Fitting an antibody to a charged patch on a DNA repair protein

A surface that mixes acidic side chains with exposed hydrocarbon poses two problems for a binder: covering the greasy parts, and replacing the water that polar groups lose along the way. This site on a bacterial methylated-DNA--[protein]-cysteine S-methyltransferase spreads both across helices and loops. All structures and binding outcomes here are computed predictions, not measurements.

The target sequence: MSNFYKEVYKVTKKIPKGKISTYGRIAVILGKPRAARAVGYALHVSKDDTIPWQRVINSKGQISFKGDTVRYLLQKEILSSEGIEFDENNTVDLKKYGWP

The starting antibody Fv: VH: QVQLVQSGAEVKKPGASVKVSCKASGYTFTNSLMNWVRQAPGQGLEWMGWINPYSGRTNYAQKVQGRVTMTADTSTSTAYMDLRSLRSDDTAVYYCARLSKGENAPTIDVWGQGTTVTVSS VL: DIVMTQTPLSLSVTPGQPASISCKSSQSLLNKDGSNALYWYLQKPGQPPQLLIYKASNRFSGVPDRFSGSGSGTDFTLKISRVEAEDVGIYYCMQDPLLRVTFGQGTKVEIK

The two are predicted to dock like this:
């Protein structure tokens, strides 16, 4: 496992329940502001079942829907259960829920 | 190591209820949905529903709607399936099975060992 | 709910010979990203089911490469290129595109 992936997982584990971050924000925290896609990939391929992968969404405040309905619904279900509210456009208020 | 360990076999009479437990370990219990699937003797797999262990929200198969209650206790990482008004055709092995993110796609990847429930007069 | 129909319901295979199992769904399982919400499981005698194939064609970790999945939309196939004694059991296809699960009836594979 690459050192970058370990750093992504370490930062992601710090996101509290009821809060969210974005792929770009995590990339900035890690000093690699252009690595947002690499952050997303690291979370996608994670084998550690303790990582709160659900707490990272895109910069529009949305779960990235790439046509995979099962992943989308699962992430939305878990985030909703953690107290994250989605508006009528399936968008989360990043000012209200954002971490850090 | 992810494990789901279920309660022991049950023998019940028609009209009774059964509550099967499923203790999870090796992962964050609230980051996944817990499915319940049953299998009558010599028959195929039949999905019964899932529970979100954190919120308690459920989604039940139509065939068991009204007779099943799924619950979860986050302090013990244990899911429960309570089936009421038992009939002889409820005789089956009952499995819990988690739906998780998976490496490349959400999958039902870990199953409990199964709990045999026998309903007989 | 989506109906999953497997054929055949039973196979008796000479060791080392290929096997093929069909699964048809009553509605398309194709996602907009080109993936299919279709999964294959093997239930060996006396064991709970175990995942073999996810998203129609991807082998799960630790699954031998003699297992392959194919198909799209409503028609899917699981192939075992060379059946071995450890492959005995009941094979199920499964779908879950709306987090509601349906299994096929199962296909029993035996060695003859």
């Amino acid at each position: 496992m690459s050192n970058f992936y370990k750093e992504v997982y370490k930062v992601t584990k710090k996101i509290p329940k009821g809060k969210i971050s974005t792929y770009g924000r995590i990339a900035v925290i890690l000093g690699k502001p252009r690595a947002a896609r690499a952050v997303g990939y690291a979370l996608h391929v994670s084998k550690d079942d303790t990582i709160p992968w659900q707490r990272v969404i895109n910069s529009k405040g949305q779960i990235s829907f790439k046509g995979d309905t099962v992943r989308y619904l699962l992430q939305k279900e878990i985030l909703s259960s953690e107290g994250i509210e989605f508006d009528e456009n399936n968008t989360v208020d990043l000012k209200k829920y954002g971490w850090p | 190591q992810v494990q789901l360990v279920q309660s022991g076999a049950e023998v019940k009479k028609p009209g009774a209820s059964v509550k099967v437990s499923c203790k999870a370990s090796g992962y964050t219990f609230t980051n996944s949905l817990m499915n319940w699937v049953r299998q009558a003797p010599g028959q195929g797999l039949e999905w019964m529903g899932w529970i979100n262990p954190y919120s308690g929200r459920t989604n039940y198969a139509q065939k068991v709607q009204g007779r099943v209650t799924m619950t979860a206790d986050t302090s013990t990482s244990t899911a429960y399936m309570d089936l009421r008004s038992l009939r002889s055709d409820d005789t089956a092995v009952y499995y819990c099975a988690r739906l998780s993110k998976g490496e490349n796609a959400p999958t039902i990847d870990v199953w409990g060992q199964g709990t045999t429930v026998t309903v007989s007069s | 709910d989506i109906v999953m129909t497997q054929t055949p319901l039973s196979l008796s295979v000479t060791p080392g010979q290929p096997a093929s199992i069909s699964c048809k769904s009553s509605q398309s399982l194709l996602n907009k990203d080109g993936s299919n919400a279709l999964y294959w499981y093997l239930q060996k005698p006396g064991q709970p089911p175990q995942l073999l194939i996810y998203k129609a064609s991807n082998r799960f970790s630790g699954v031998p490469d003699r297992f392959s999945g194919s198909g799209s939309g409503t028609d899917f196939t699981l192939k075992i290129s060379r059946v071995e004694a450890e492959d005995v059991g009941i094979y199920y296809c499964m779908q879950d595109p709306l987090l509601r699960v349906t299994f096929g009836q199962g296909t029993k594979v035996e060695i003859k």

Binder residues carry H: or L: for the heavy or light chain, and target residues have no prefix. Numbering is sequential along each chain. Each mutant is compared with the baseline, the best design so far, and its swaps are kept only if it does better.

Compared with the baseline, H:N52W with L:N31H produces far looser predicted binding. H:N52, in CDR-H2, hydrogen-bonds to E77 and S81, while L:N31 only grazes the target. Tryptophan may be too bulky for that polar spot, but the mutant has no reliable modeled pose to confirm it.

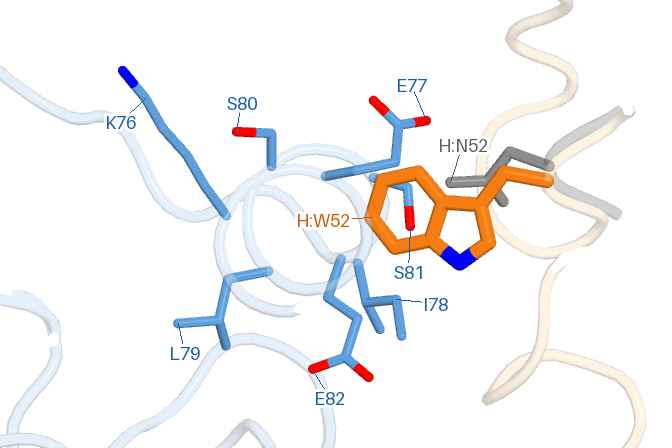
H:N52W is laid onto the baseline pose near E77 and S81, with the old side chain gray, the new one orange and target residues blue. Throughout, dashed lines are the polar contacts of just the one model drawn; only those that persist from model to model count as bonds in the text.

Should the binder carry H:L33R and L:P97Y, its predicted affinity falls sharply. H:L33 rests against L74 and E77, and L:P97 makes little contact. No convincing complex emerges. Arginine might seem a match for E77, but it could also put a charge against greasy L74.

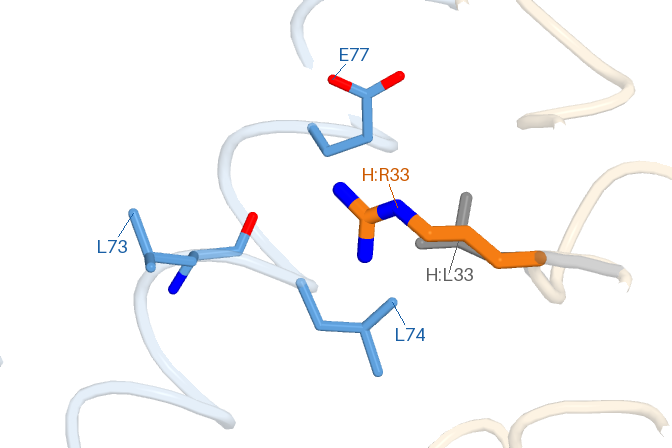
H:L33R is overlaid on the baseline pose beside L73, L74 and E77.

If H:K101D and H:N104W are introduced, binding is expected to weaken greatly. In CDR-H3, H:K101 hydrogen-bonds to the backbone of L43, H44 and S46, and the H:N104 backbone bonds to H44. The new contacts are uncertain, though aspartate cannot donate hydrogen bonds as lysine does.

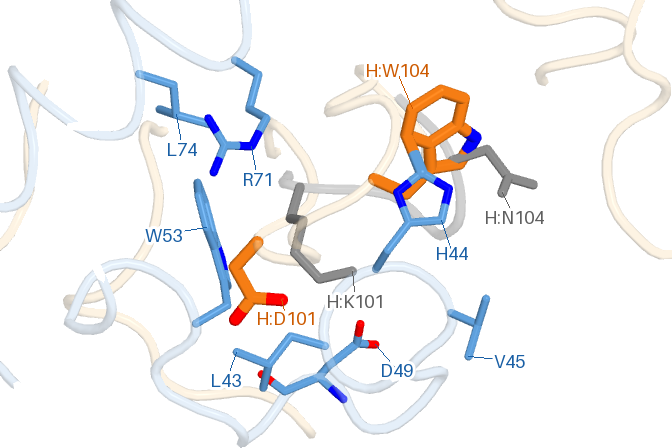
H:K101D and H:N104W are shown with L43, H44 and W53.

The mutant with H:T28Q and H:Y54W is predicted to bind about as well as the baseline. Glutamine settles against T50. Tryptophan keeps tyrosine's contacts with K17 and S81 and bonds to the S81 backbone, but loses E82. The gains and the loss may cancel.

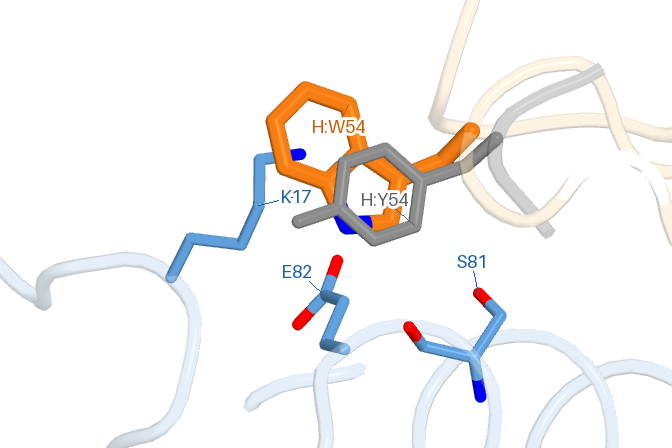
H:Y54W is shown with K17, S81 and E82.

With H:S32Y and H:R98L, the modeled interface binds far worse. H:S32 only brushes I78, whereas H:R98 forms a salt bridge with D49. The mutant cannot be placed reliably, but leucine has no charge with which to keep that bridge.

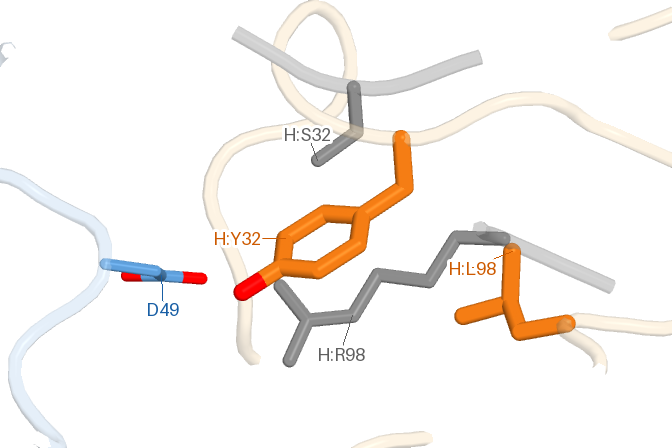
H:S32Y and H:R98L appear with D49.

Against the baseline, H:N52R with H:R98P gives much looser predicted binding and no dependable pose. The swaps replace both the asparagine bonded to E77 and S81 and the arginine paired with D49. Proline may also distort the base of CDR-H3.

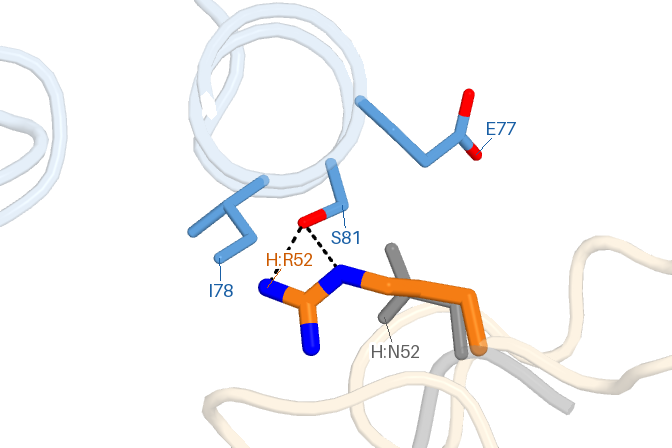
H:N52R appears with E77, I78 and S81.

Should the binder carry H:L99W and L:D96Y, its computed affinity drops steeply. The original residues lie against L74 and V70 respectively, on a hydrophobic stretch of helix. Large rings might crowd it, although the model offers no trustworthy arrangement to inspect.

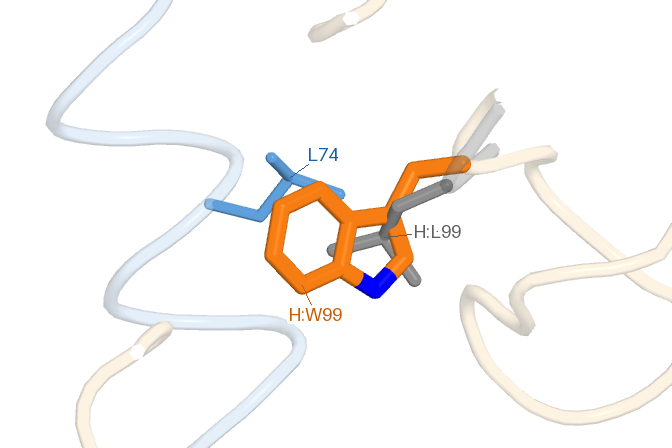
H:L99W is shown with L74.

If H:L99M and H:K101M are introduced, predicted binding stays about the same. H:M99 still covers L74. H:M101 gives up lysine's hydrogen bonds and its W53 contact, and leans on D49. Elsewhere, packing grows at H44 and L74, while H:E103 leaves K47. The lysine's bonds thus look replaceable, so their loss alone probably does not explain the earlier H:K101D mutant.

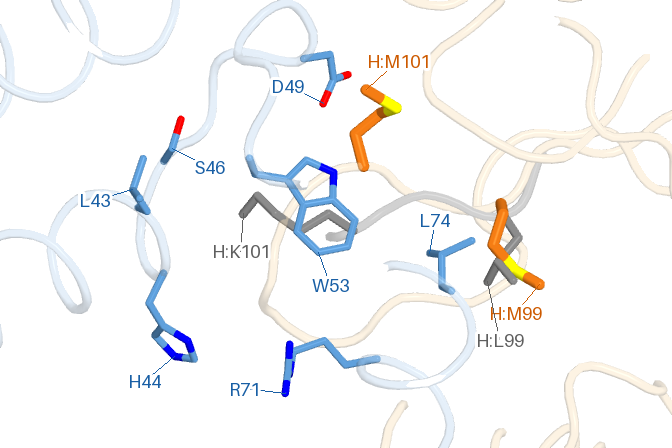
H:L99M and H:K101M appear with H44, D49, W53 and L74.

The mutant with H:N31E and L:D96L is predicted to be a far worse binder. In the baseline, H:N31 hydrogen-bonds to Q54 and L:D96 touches V70. Glutamate could be repelled by nearby D49, but without a credible pose neither swap can be singled out.

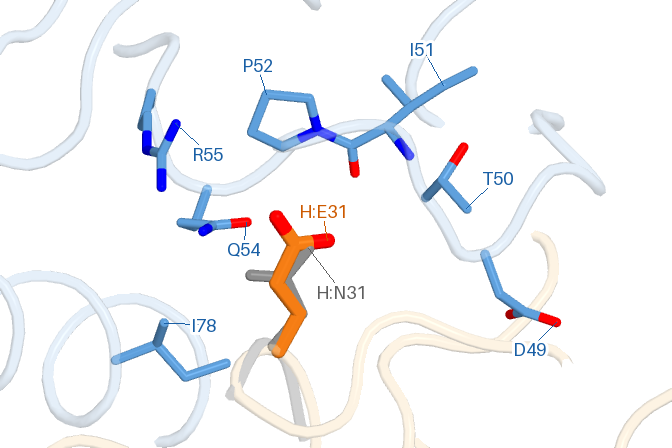
H:N31E is laid onto the baseline pose near D49, P52 and Q54.

With H:L99N and H:N104D, the modeled interface binds much worse and its geometry is unresolved. Asparagine may be a poor partner for L74 where leucine and methionine both fit. H:N104 meets H44 through its backbone, so that contact says little about the added charge.

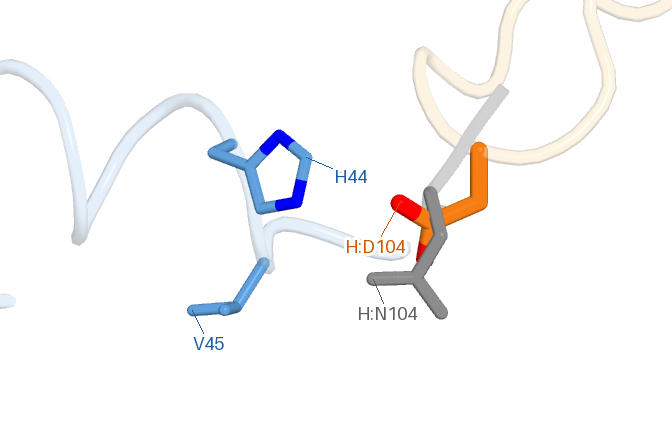
H:N104D is shown with H44 and V45.

Compared with the baseline, H:N31F with L:D33N produces far tighter predicted binding. In CDR-H1, a hydrogen bond to Q54 gives way to a ring lying across T50, I51, P52, Q54 and R55, plausibly shielding that loop's hydrocarbon from water. In CDR-L1, asparagine removes a negative charge near D68 and bonds to the K66 backbone. Both swaps enter the baseline.

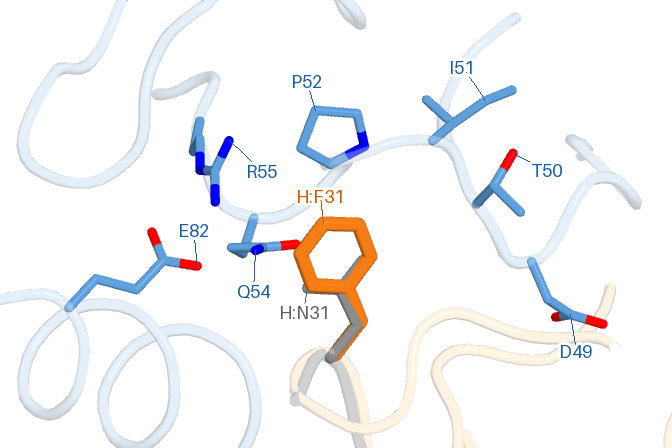
H:N31F appears with T50, I51, P52, Q54 and R55.

Should the binder carry H:L33H and H:S100Y, its predicted affinity falls a long way, leaving no reliable pose. H:L33 again becomes more polar beside L74, while a bulky ring replaces a serine that just reaches the same residue. Either could spoil the fit.

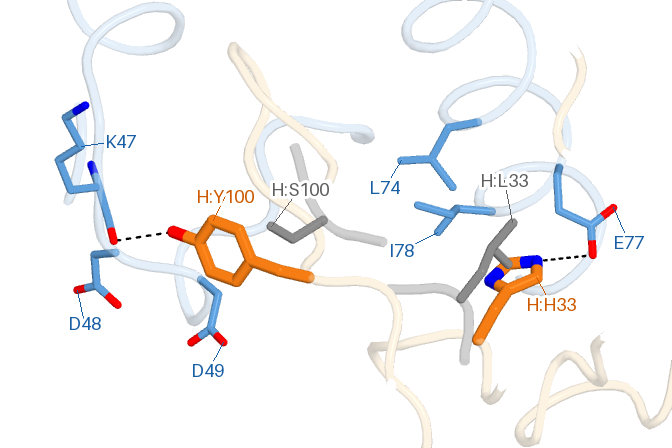
H:L33H and H:S100Y are shown with D49, L74 and E77.

If H:W50Y and L:N31S are introduced, binding is expected to weaken. Tyrosine hardly reaches E77, where the larger tryptophan sits snugly. Serine trades a hydrogen bond with T69 for one with the G67 backbone. The lost packing is a plausible cause, though the trade may matter too.

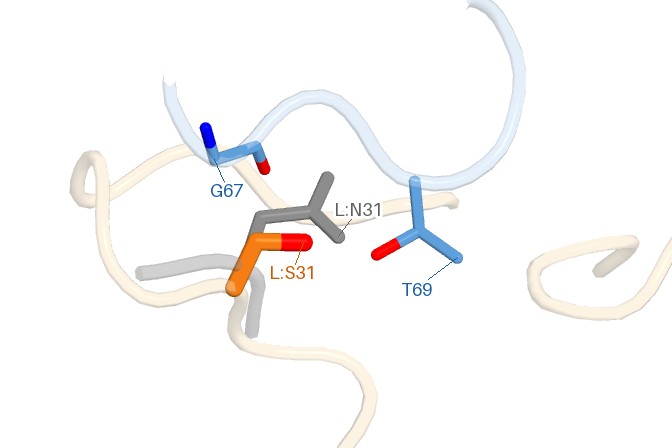
L:N31S appears with G67 and T69.

The mutant with H:F31N and H:N104G is predicted to bind worse than the baseline. Asparagine bonds to Q54 and the I51 backbone but gives up the ring's broad contact, and glycine loses the bond to H44. This fits a preference for packing at H:31, without isolating it.

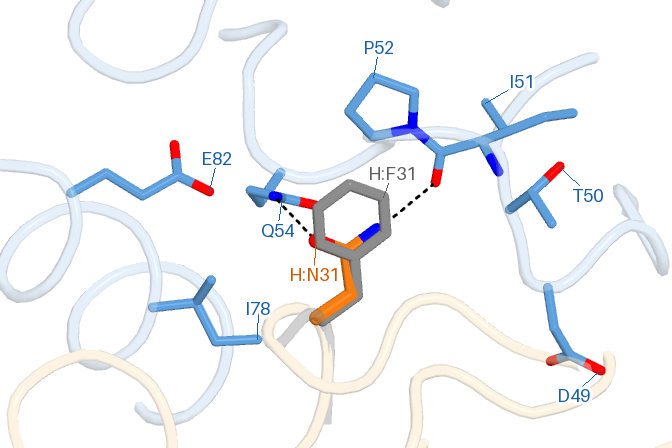
H:F31N is shown with I51, P52 and Q54.

With H:Y54N and L:N33D, the modeled interface binds better. H:N54 keeps tyrosine's hydrogen bond to K17 and adds bonds to the side chain and backbone of S81, suggesting that a compact amide suits this polar spot. L:N33D restores the starting aspartate and gives up the K66 bond, while H:E103 gains a salt bridge with K47. Both swaps are carried forward.

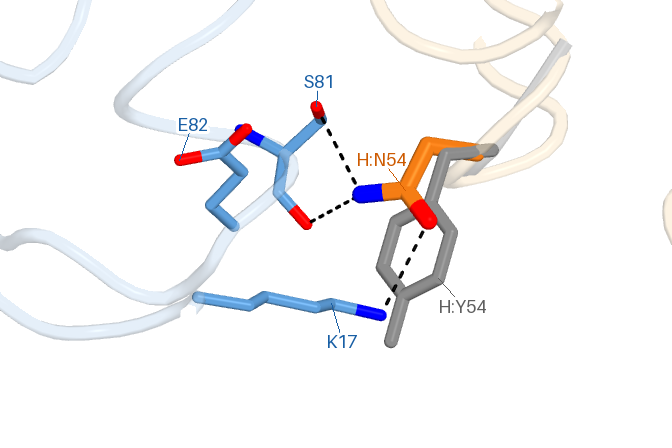
H:Y54N appears with K17, S81 and E82.

Against that baseline, H:S100N with H:P106V produces tighter predicted binding. Where serine made little contact, asparagine hydrogen-bonds to D49. Valine covers V70, R71 and L74 just as proline does. H:N104 bonds more extensively to H44 and H:L99 leaves L74, so a resettling of CDR-H3 may contribute. Both swaps are kept.

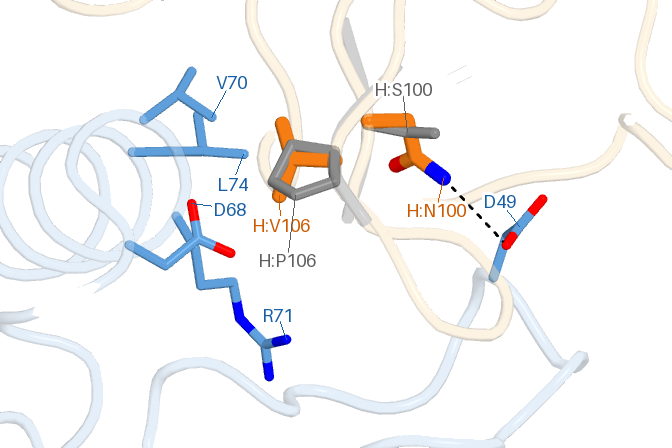
H:S100N and H:P106V are shown with D49, V70, R71 and L74.

The best design overall differs from the start by H:N31F, H:Y54N, H:S100N and H:P106V. It is predicted to bind far better, with a confidently modeled interface.

Its sequence: VH: QVQLVQSGAEVKKPGASVKVSCKASGYTFTFSLMNWVRQAPGQGLEWMGWINPNSGRTNYAQKVQGRVTMTADTSTSTAYMDLRSLRSDDTAVYYCARLNKGENAVTIDVWGQGTTVTVSS VL: DIVMTQTPLSLSVTPGQPASISCKSSQSLLNKDGSNALYWYLQKPGQPPQLLIYKASNRFSGVPDRFSGSGSGTDFTLKISRVEAEDVGIYYCMQDPLLRVTFGQGTKVEIK

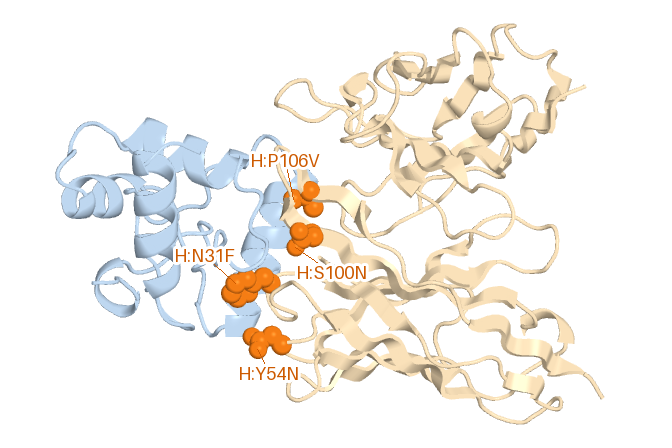
The whole final complex shows the target in pale blue, the binder in pale orange and the side chains that differ from the start as orange spheres.

The predictions favor hydrophobic cover in two places: a ring at H:31 over the loop from T50 to R55, and moderately sized nonpolar side chains at H:33 and H:106 around L74. On the polar surface, they favor asparagines at H:52 and H:54 for E77, S81 and K17, another at H:100 for D49, and a backbone bond from H:104 to H44. Tryptophan at H:50 lies against E77, while H:R57, H:R98, H:E103 and L:K55 pair with E77, D49, K47 and D68 respectively.

Because the swaps come in pairs, each preference is an inference. The predictions argue against large side chains at H:52, polar ones at H:33, the loss of H:R98, and new bulky rings or negative charges where CDR-H3 meets L74 and H44.